# Mutations in a minibinder against a DUF1492 domain-containing protein

The target was a DUF1492 domain-containing protein from Eubacteriales.

Target sequence: MKTAKEYLSQLYRLDNLINIKQLELESLKSISTSISVNSDSERVQTSVKQDKIGEIIAKIIDLNNEINNDIDTLVDSKKEIMNLIDKVSCDDLRYILYLRYFHFKTWEKIAVDMNYSYQWVHKLHSRALMEVDKLLNS

Starting binder: DDDDDDDDDDRRFRRLLRELIRALYFLRGEGYDASLSEIRSAVRAAAGGDDRLADDLFSRILLFVPQ

The predicted pose of the binder on its target:
Amino acid sequence: MKTAKEYLSQLYRLDNLINIKQLELESLKSISTSISVNSDSERVQTSVKQDKIGEIIAKIIDLNNEINNDIDTLVDSKKEIMNLIDKVSCDDLRYILYLRYFHFKTWEKIAVDMNYSYQWVHKLHSRALMEVDKLLNS
Amino acid sequence: DDDDDDDDDDRRFRRLLRELIRALYFLRGEGYDASLSEIRSAVRAAAGGDDRLADDLFSRILLFVPQ
């Protein structure tokens, strides 16, 4: 674990990974449904049909397990990072960390939500990262 | 010492929480953002009338909801 920013950014990376895997899962389910419809309407050898369906089902099962593992990791990581952020002394610094790293808001949205300038939000963010670095090294 | 009972409760809690979170990701992929009222209703349904479990699930799932 190298920097506060890298540590905090793991939540976004894992959330994005889960989103991508969930979309892939829905795509595989759609393909499975398409195969069933085509098999009812076309002549397909039983062994070829079973091999194709079996392969897709195995991929669906594997991907489900991956998503479940990633969700478990994300739940644990959010709890750990929340406990860390709660130790940050200044309310504005904690709020920026939550908006940015838990809720994945853009800097423009954060500035609007907090009613601060874009430049001031970035200054507060830098201070927040310094606080987190200190907590990670204590 | 009831460590086995605590482990079973933790597994049930994690399973229910995982299922709720999976529903959120599924809905997001469909372009639908569940409201807090809908999330609370889903949590209560998942808890099956166990108010303490519902409160615990809701507090955790809020980590996945903007605000």
């Amino acid at each position: 674990m190298k920097t506060a920013k890298e540590y905090l950014s793991q939540l976004y990376r894992l959330d994005n990974l889960i989103n991508i895997k969930q979309l892939e899962l829905e795509s595989l389910k759609s393909i499975s449904t398409s195969i069933s419809v085509n098999s009812d309407s076309e002549r397909v050898q039983t062994s070829v049909k079973q091999d194709k369906i079996g392969e897709i089902i195995a991929k669906i099962i594997d991907l489900n397990n991956e998503i479940n593992n990633d969700i478990d990791t994300l739940v644990d990581s959010k709890k750990e990072i929340m406990n860390l952020i709660d130790k940050v002394s200044c309310d504005d610094l904690r709020y920026i960390l939550y908006l940015r790293y838990f809720h994945f808001k853009t800097w423009e949205k954060i500035a609007v939500d907090m009613n601060y300038s874009y430049q001031w939000v970035h200054k507060l963010h830098s201070r927040a990262l310094m606080e987190v670095d200190k907590l990670l090294n204590s | 010492d009831d460590d086995d009972d605590d482990d079973d409760d933790d597994r049930r809690f994690r399973r229910l929480l995982r299922e709720l979170i999976r529903a959120l990701y599924f809905l997001r992929g469909e372009g639908y953002d569940a409201s807090l009222s809908e999330i609370r209703s889903a949590v209560r349904a998942a808890a099956g009338g166990d108010d303490r479990l519902a409160d615990d699930l809701f507090s955790r799932i809020l980590l996945f909801v903007p605000q």

All structures and binding changes came from a model's prediction and assessment of each variant's interface, not from measurement.

## Round 1: Phenylalanine in place of Tyr25

Tyr25, in the binder's first helix, lay against target Asp15, Ile18 and Asn19 and hydrogen-bonded to Asp15. Phenylalanine in its place was computed to be favorable and was carried forward.

The ring gave up the hydrogen bond but kept its packing and reached target Leu74. Elsewhere, binder Leu63 met target Met82, and binder Phe26 drew away from target Glu26. This partly hydrophobic site probably suited a ring without a hydroxyl.

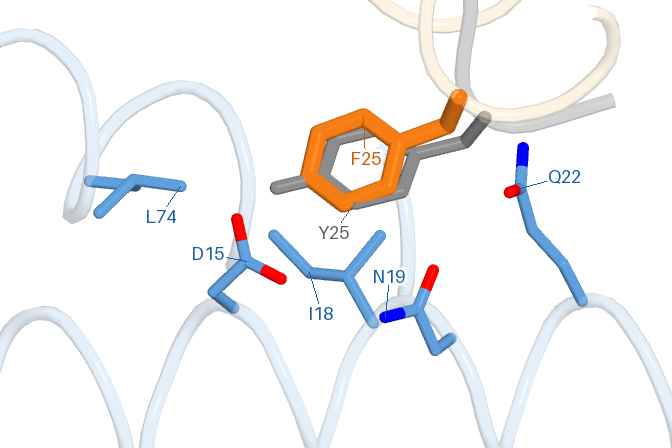
Phenylalanine (orange) in place of binder Tyr25 (gray), with target Asp15, Ile18, Asn19 and Leu74 in blue. The close-ups each come from a single predicted structure, whose polar contacts are dashed; some don't hold up in repeat predictions, and the text doesn't count them.

## Round 2: Methionine in place of Arg60

Arg60, in the binder's third helix, rested against target Lys79, bringing positive charges together. Methionine was computed to be neutral and was not kept. It preserved the packing without the charge, so any repulsion apparently cost little.

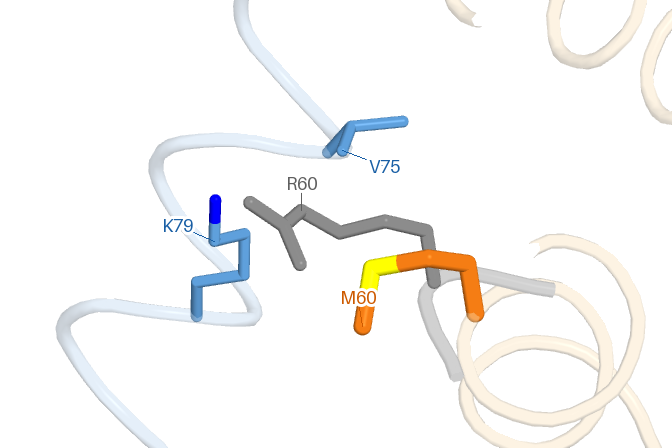
Methionine in place of binder Arg60, near target Val75 and Lys79.

## Round 3: Glycine in place of Leu63, leucine in place of Val65, histidine in place of Gln67

Binder Leu63, in the third helix, packed against target Lys78, Lys79 and Met82, and its backbone hydrogen-bonded to Lys78. Binder loop residues Val65 and Gln67 only grazed target His103. The variant was expected to be a weaker binder than the best design so far and was dropped.

Gly63 retained only the backbone bond, while Leu65 still grazed target His103 and His67 settled against it. Lost leucine packing and glycine's tendency to loosen helices were plausible causes, though no mutation was tested alone.

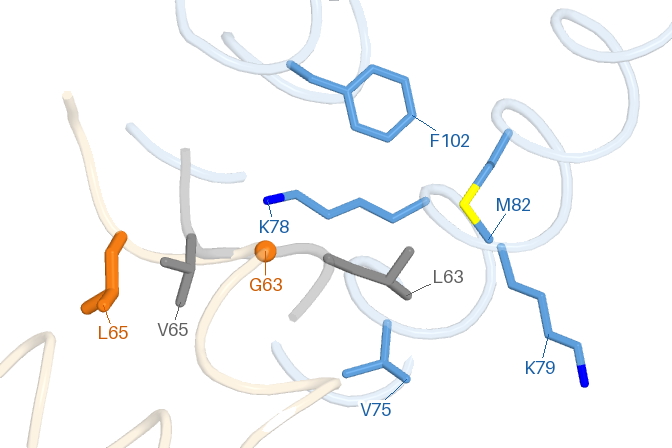
Glycine and leucine in place of binder Leu63 and Val65, with target Lys78, Lys79, Met82 and Phe102.

## Round 4: Tyrosine in place of both Arg22 and Phe25, glutamine in place of Arg60

Arg22, in the binder's first helix, hydrogen-bonded to target Asn64 and Asn68 and lay along Ile67 and Ile71. Binder Phe25 touched target Asp15, Ile18, Asn19 and Leu74, and binder Arg60 touched target Lys79. Together the mutations were computed to be unfavorable, and none was retained.

Tyr22 still bonded to target Asn64 but merely packed against Asn68. Tyr25 traded target Leu74 for the Asp15 hydrogen bond, and Gln60 scarcely reached target Lys79. Reversing round 1 and losing the Asn68 bond may both have contributed.

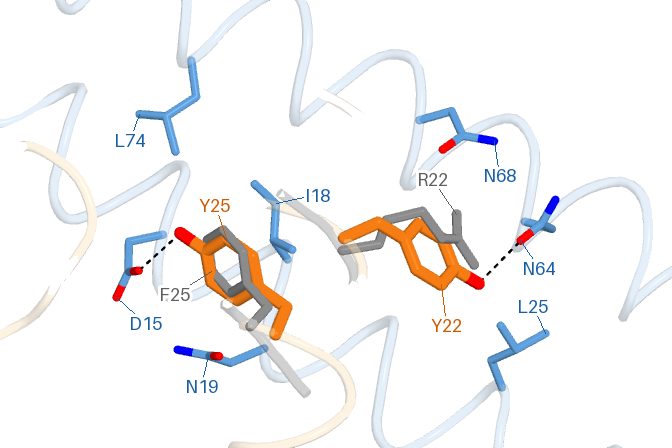
Tyrosines in place of binder Arg22 and Phe25, with target Asp15, Asn64, Asn68 and Leu74.

## Round 5: Asparagine in place of Arg18, histidine in place of Arg28, threonine in place of Pro66

In the binder's first helix, Arg18 formed a salt bridge with target Asp72 and touched Asn68, while Arg28 paired with target Asp15 and hydrogen-bonded to Asn19. Binder loop residue Pro66 leaned on target His103. This combination was expected to be a much weaker binder and was discarded.

The variant could not be placed reliably, leaving its contacts unknown. Removing arginines that faced acidic residues was a plausible cause, but the mutations' effects could not be separated.

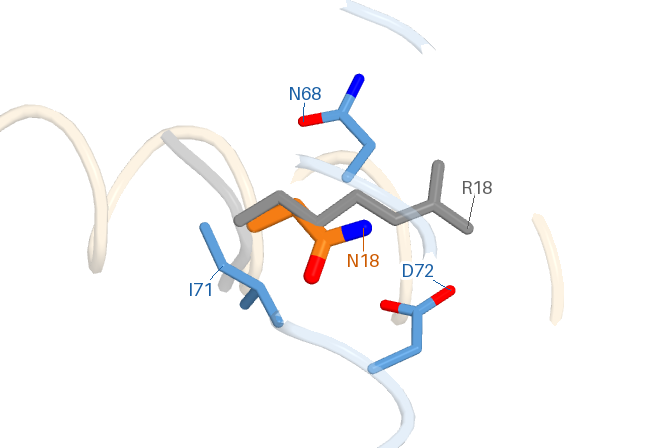
Asparagine in place of binder Arg18, overlaid on the earlier design's pose, with target Asn68, Ile71 and Asp72.

## Round 6: Tryptophan in place of Arg22

Binder Arg22 combined hydrogen bonds to target Asn64 and Asn68 with packing against Ile67 and Ile71. Tryptophan was computed to be strongly unfavorable, so arginine stayed.

The indole touched target Leu25, Asn64, Ile67 and Ile71 but bonded to neither asparagine. As with tyrosine, aromatic packing seemed a poor substitute for arginine's polar contacts.

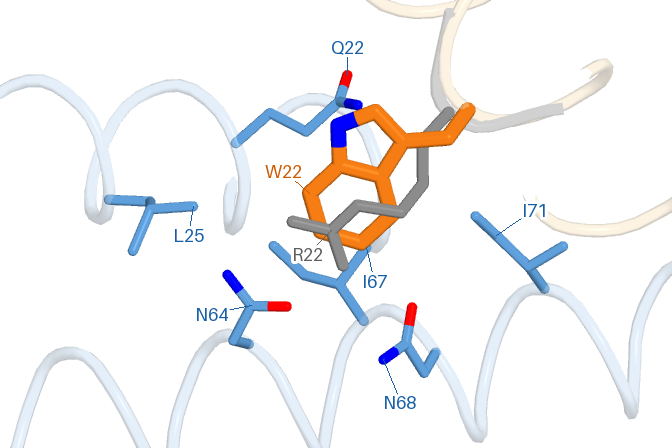
Tryptophan in place of binder Arg22, among target Leu25, Asn64, Ile67, Asn68 and Ile71.

## Round 7: Phenylalanine in place of Leu17

Leu17, in the binder's first helix, sat against target Val75. With phenylalanine there, the design was expected to be a far weaker binder, and leucine was kept.

The ring still touched Val75, but binder Arg14 lost its salt bridge to target Asp76, and binder Phe25 and Leu63 lost packing against target Leu74 and Lys78, respectively. The extra bulk may have disturbed the fit across the interface.

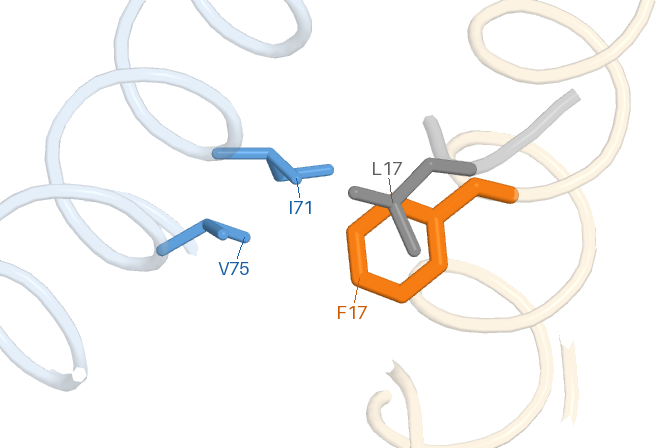
Phenylalanine in place of binder Leu17, beside target Ile71 and Val75.

## Round 8: Glutamine in place of Arg28

Binder Arg28 made a salt bridge with target Asp15 and a hydrogen bond to Asn19. The mutation was computed to be unfavorable and was set aside. Shorter and uncharged, glutamine found no lasting partner, suggesting that the position needed arginine's reach and charge.

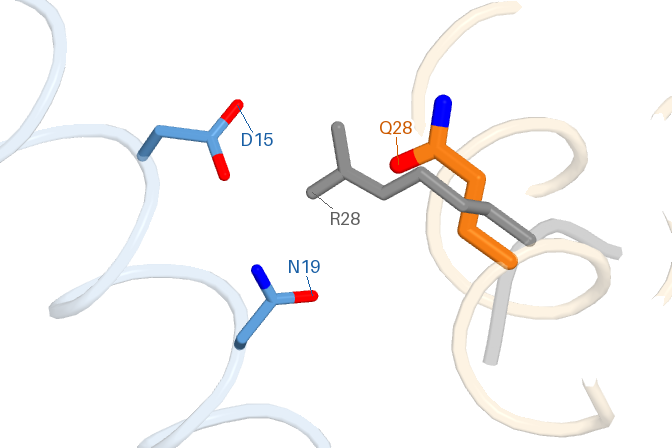
Glutamine in place of binder Arg28, with target Asp15 and Asn19.

## Round 9: Glutamate in place of Ser59

Ser59, in the binder's third helix, had no persistent contact with the target. Glutamate was expected to leave binding about the same and was not adopted. It also failed to engage the target, which probably explained the indifference.

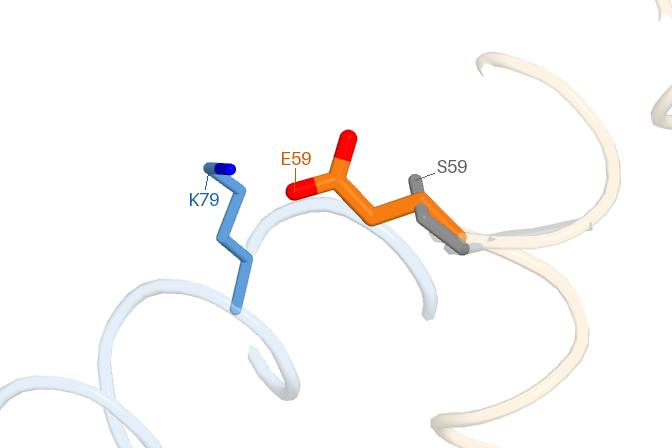
Glutamate in place of binder Ser59, with target Lys79.

## Round 10: Arginine in place of Gly29

Gly29, in the binder's first helix, made no stable contact with the target. The arginine variant was expected to be a stronger binder and became the best design so far.

The new side chain lay against target Leu23 and formed a salt bridge with target Glu26. These additions apparently outweighed the loss of binder Arg28's hydrogen bond to target Asn19. Replacing glycine may also have steadied the helix.

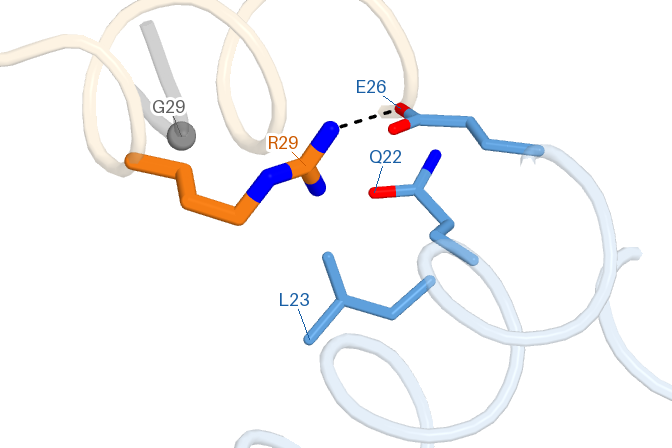
Arginine in place of binder Gly29, with target Gln22, Leu23 and Glu26.

## Round 11: Methionine in place of Arg60

Binder Arg60 still sat near the like charge of target Lys79. Tried on the design carrying Arg29, methionine was again computed to make little difference and was left out. It packed against Lys79, but easing the charge pairing seemed insufficient by itself.

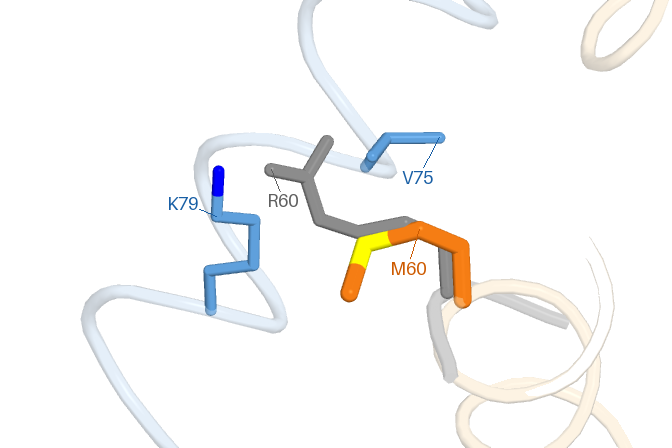
Methionine in place of binder Arg60, beside target Val75 and Lys79.

## Round 12: Asparagine in place of Arg14, tryptophan in place of Phe25, tyrosine in place of Phe64

Arg14, in the binder's first helix, only brushed target Asp72 and Asp76 at this stage. Binder Phe25 contacted target Asp15, Ile18, Asn19 and Leu74, while binder Phe64, in the third helix, covered target Leu74, Val75 and Lys78. The set was computed to be highly unfavorable and was abandoned.

No dependable binding arrangement emerged, so contacts could not explain the result. Enlarging both rings beside target Leu74 might have caused crowding, but no single mutation could be blamed.

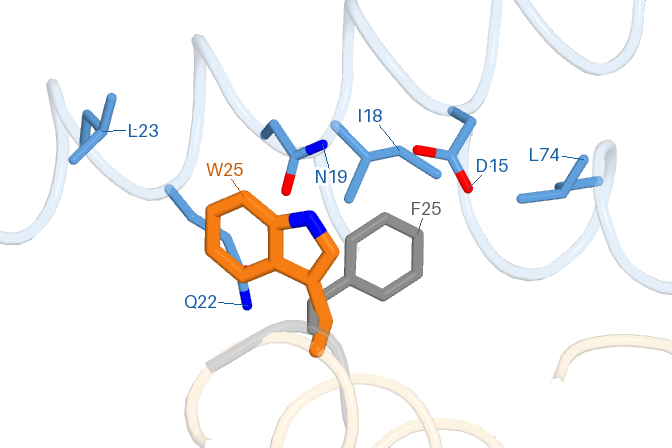
Tryptophan in place of binder Phe25, overlaid on the earlier design's pose, with target Asp15, Ile18, Asn19 and Leu74.

## Round 13: Lysine in place of Phe26, alanine in place of Ser41, methionine in place of Arg60

In the binder, first-helix Phe26 lightly touched target Gln22 and Glu26, second-helix Ser41 had no lasting target contact, and Arg60 lay near target Lys79. These mutations were jointly computed to be favorable, and all were carried forward.

Lys26 only skimmed target Gln22, Ala41 remained unengaged, and Met60 packed against target Lys79. Binder Arg29 gained a hydrogen bond to target Asn19 and packing against Asn19 and Gln22, while binder Arg22 left target Ile71. The rearrangement around Arg29 may have helped. Methionine alone had been neutral, and the other mutations were never isolated.

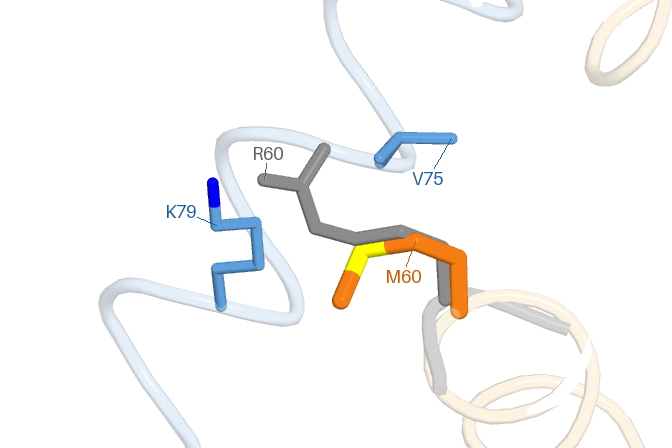
Methionine in place of binder Arg60, with target Val75 and Lys79.

## Round 14: Arginine in place of Phe25

Binder Phe25 now rested on target Asp15, Ile18 and Asn19. A weaker binder was expected with arginine there, so phenylalanine remained.

Arg25 formed a salt bridge with target Asp15, hydrogen-bonded to its backbone and to Asn19 and Gln22, and touched Ile18. However, binder Arg28 lost its own bridge to Asp15, and binder Arg22 lost backbone-mediated bonds with target Gln22 and Asn64. The new polar contacts seemed to come at the expense of existing ones.

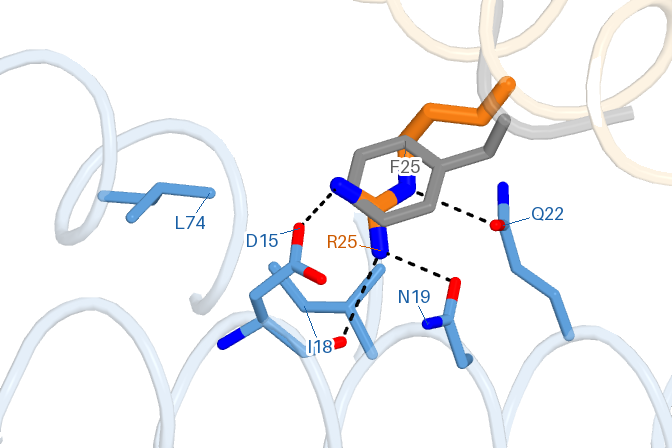
Arginine in place of binder Phe25, with target Asp15, Ile18, Asn19 and Gln22.

## Round 15: Leucine in place of Arg29

Binder Arg29 hydrogen-bonded to target Asn19 and Gln22 and lay against both, as well as Leu23. Leucine was computed to be unfavorable and was not kept. It touched target Gln22, Leu23 and Glu26, but its side chain could not hydrogen-bond, probably a drawback on this largely polar patch.

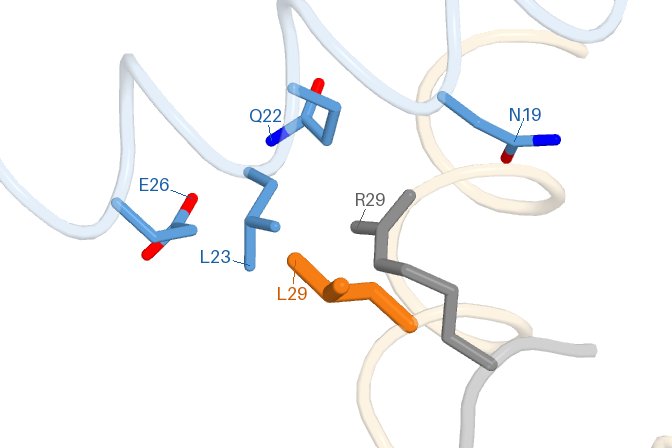
Leucine in place of binder Arg29, with target Asn19, Gln22, Leu23 and Glu26.

## Round 16: Asparagine in place of Asp2

Asp2, near the start of the binder's first helix, had no regular partner on the target. The variant was expected to bind about as well as the best design so far, which stayed unchanged. Asparagine likewise made no lasting contact, consistent with a position outside the interface.

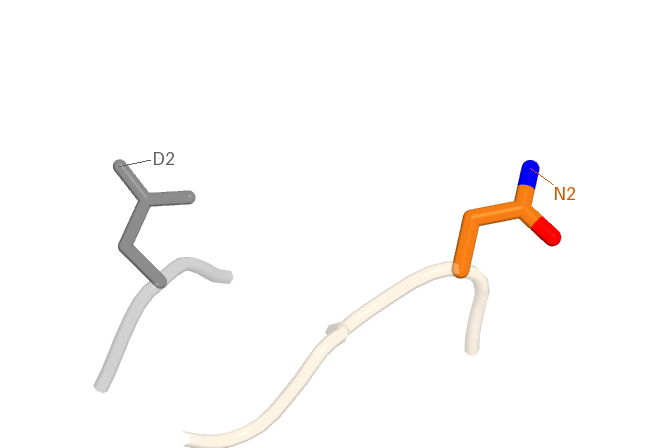
Asparagine in place of binder Asp2, with the old binder overlaid on the new pose and no target residue near enough to draw.

## The final design

The overall best design came from round 13 and was expected to be a much stronger binder than the starting one, with a confidently predicted interface. It carried phenylalanine in place of Tyr25, lysine in place of Phe26, arginine in place of Gly29, alanine in place of Ser41 and methionine in place of Arg60.

Final binder: DDDDDDDDDDRRFRRLLRELIRALFKLRREGYDASLSEIRAAVRAAAGGDDRLADDLFSMILLFVPQ

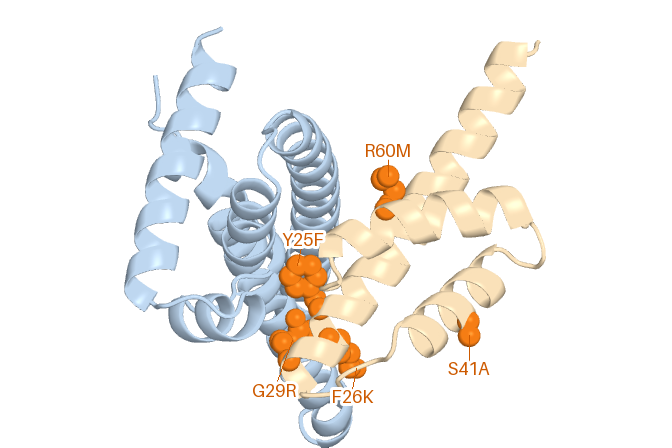
The final complex, with the target in pale blue, the binder in pale orange and side chains that differ from the start as orange spheres.

## What the target wanted from a binder

The predictions favored hydrophobic packing bordered by arginines. Binder Leu17 and Ile21 met target Val75 and Ile71, and phenylalanine was the preferred residue tried at binder position 25, beside target Ile18. Binder Leu63 and Phe64 covered target Leu74, Val75, Lys78 and Met82, while binder Pro66 rested on target His103.

Around these, the predictions favored long, positive, hydrogen-bonding side chains. Binder Arg14 and Arg18 faced the target's acidic Asp72 and Asp76 patch, Arg22 bonded to target Asn64 and Asn68, Arg28 paired with target Asp15, and Arg29 bonded to target Asn19 and Gln22. Single mutations supported the choices at binder positions 17, 22, 25, 28 and 29; the others rested on modelled contacts or combined mutations.

The predictions argued against an aromatic ring at binder position 17 or 22, tyrosine or arginine at 25, and shorter, uncharged residues at 28 or 29. The lone mutations at binder positions 2, 59 and 60 made little computed difference.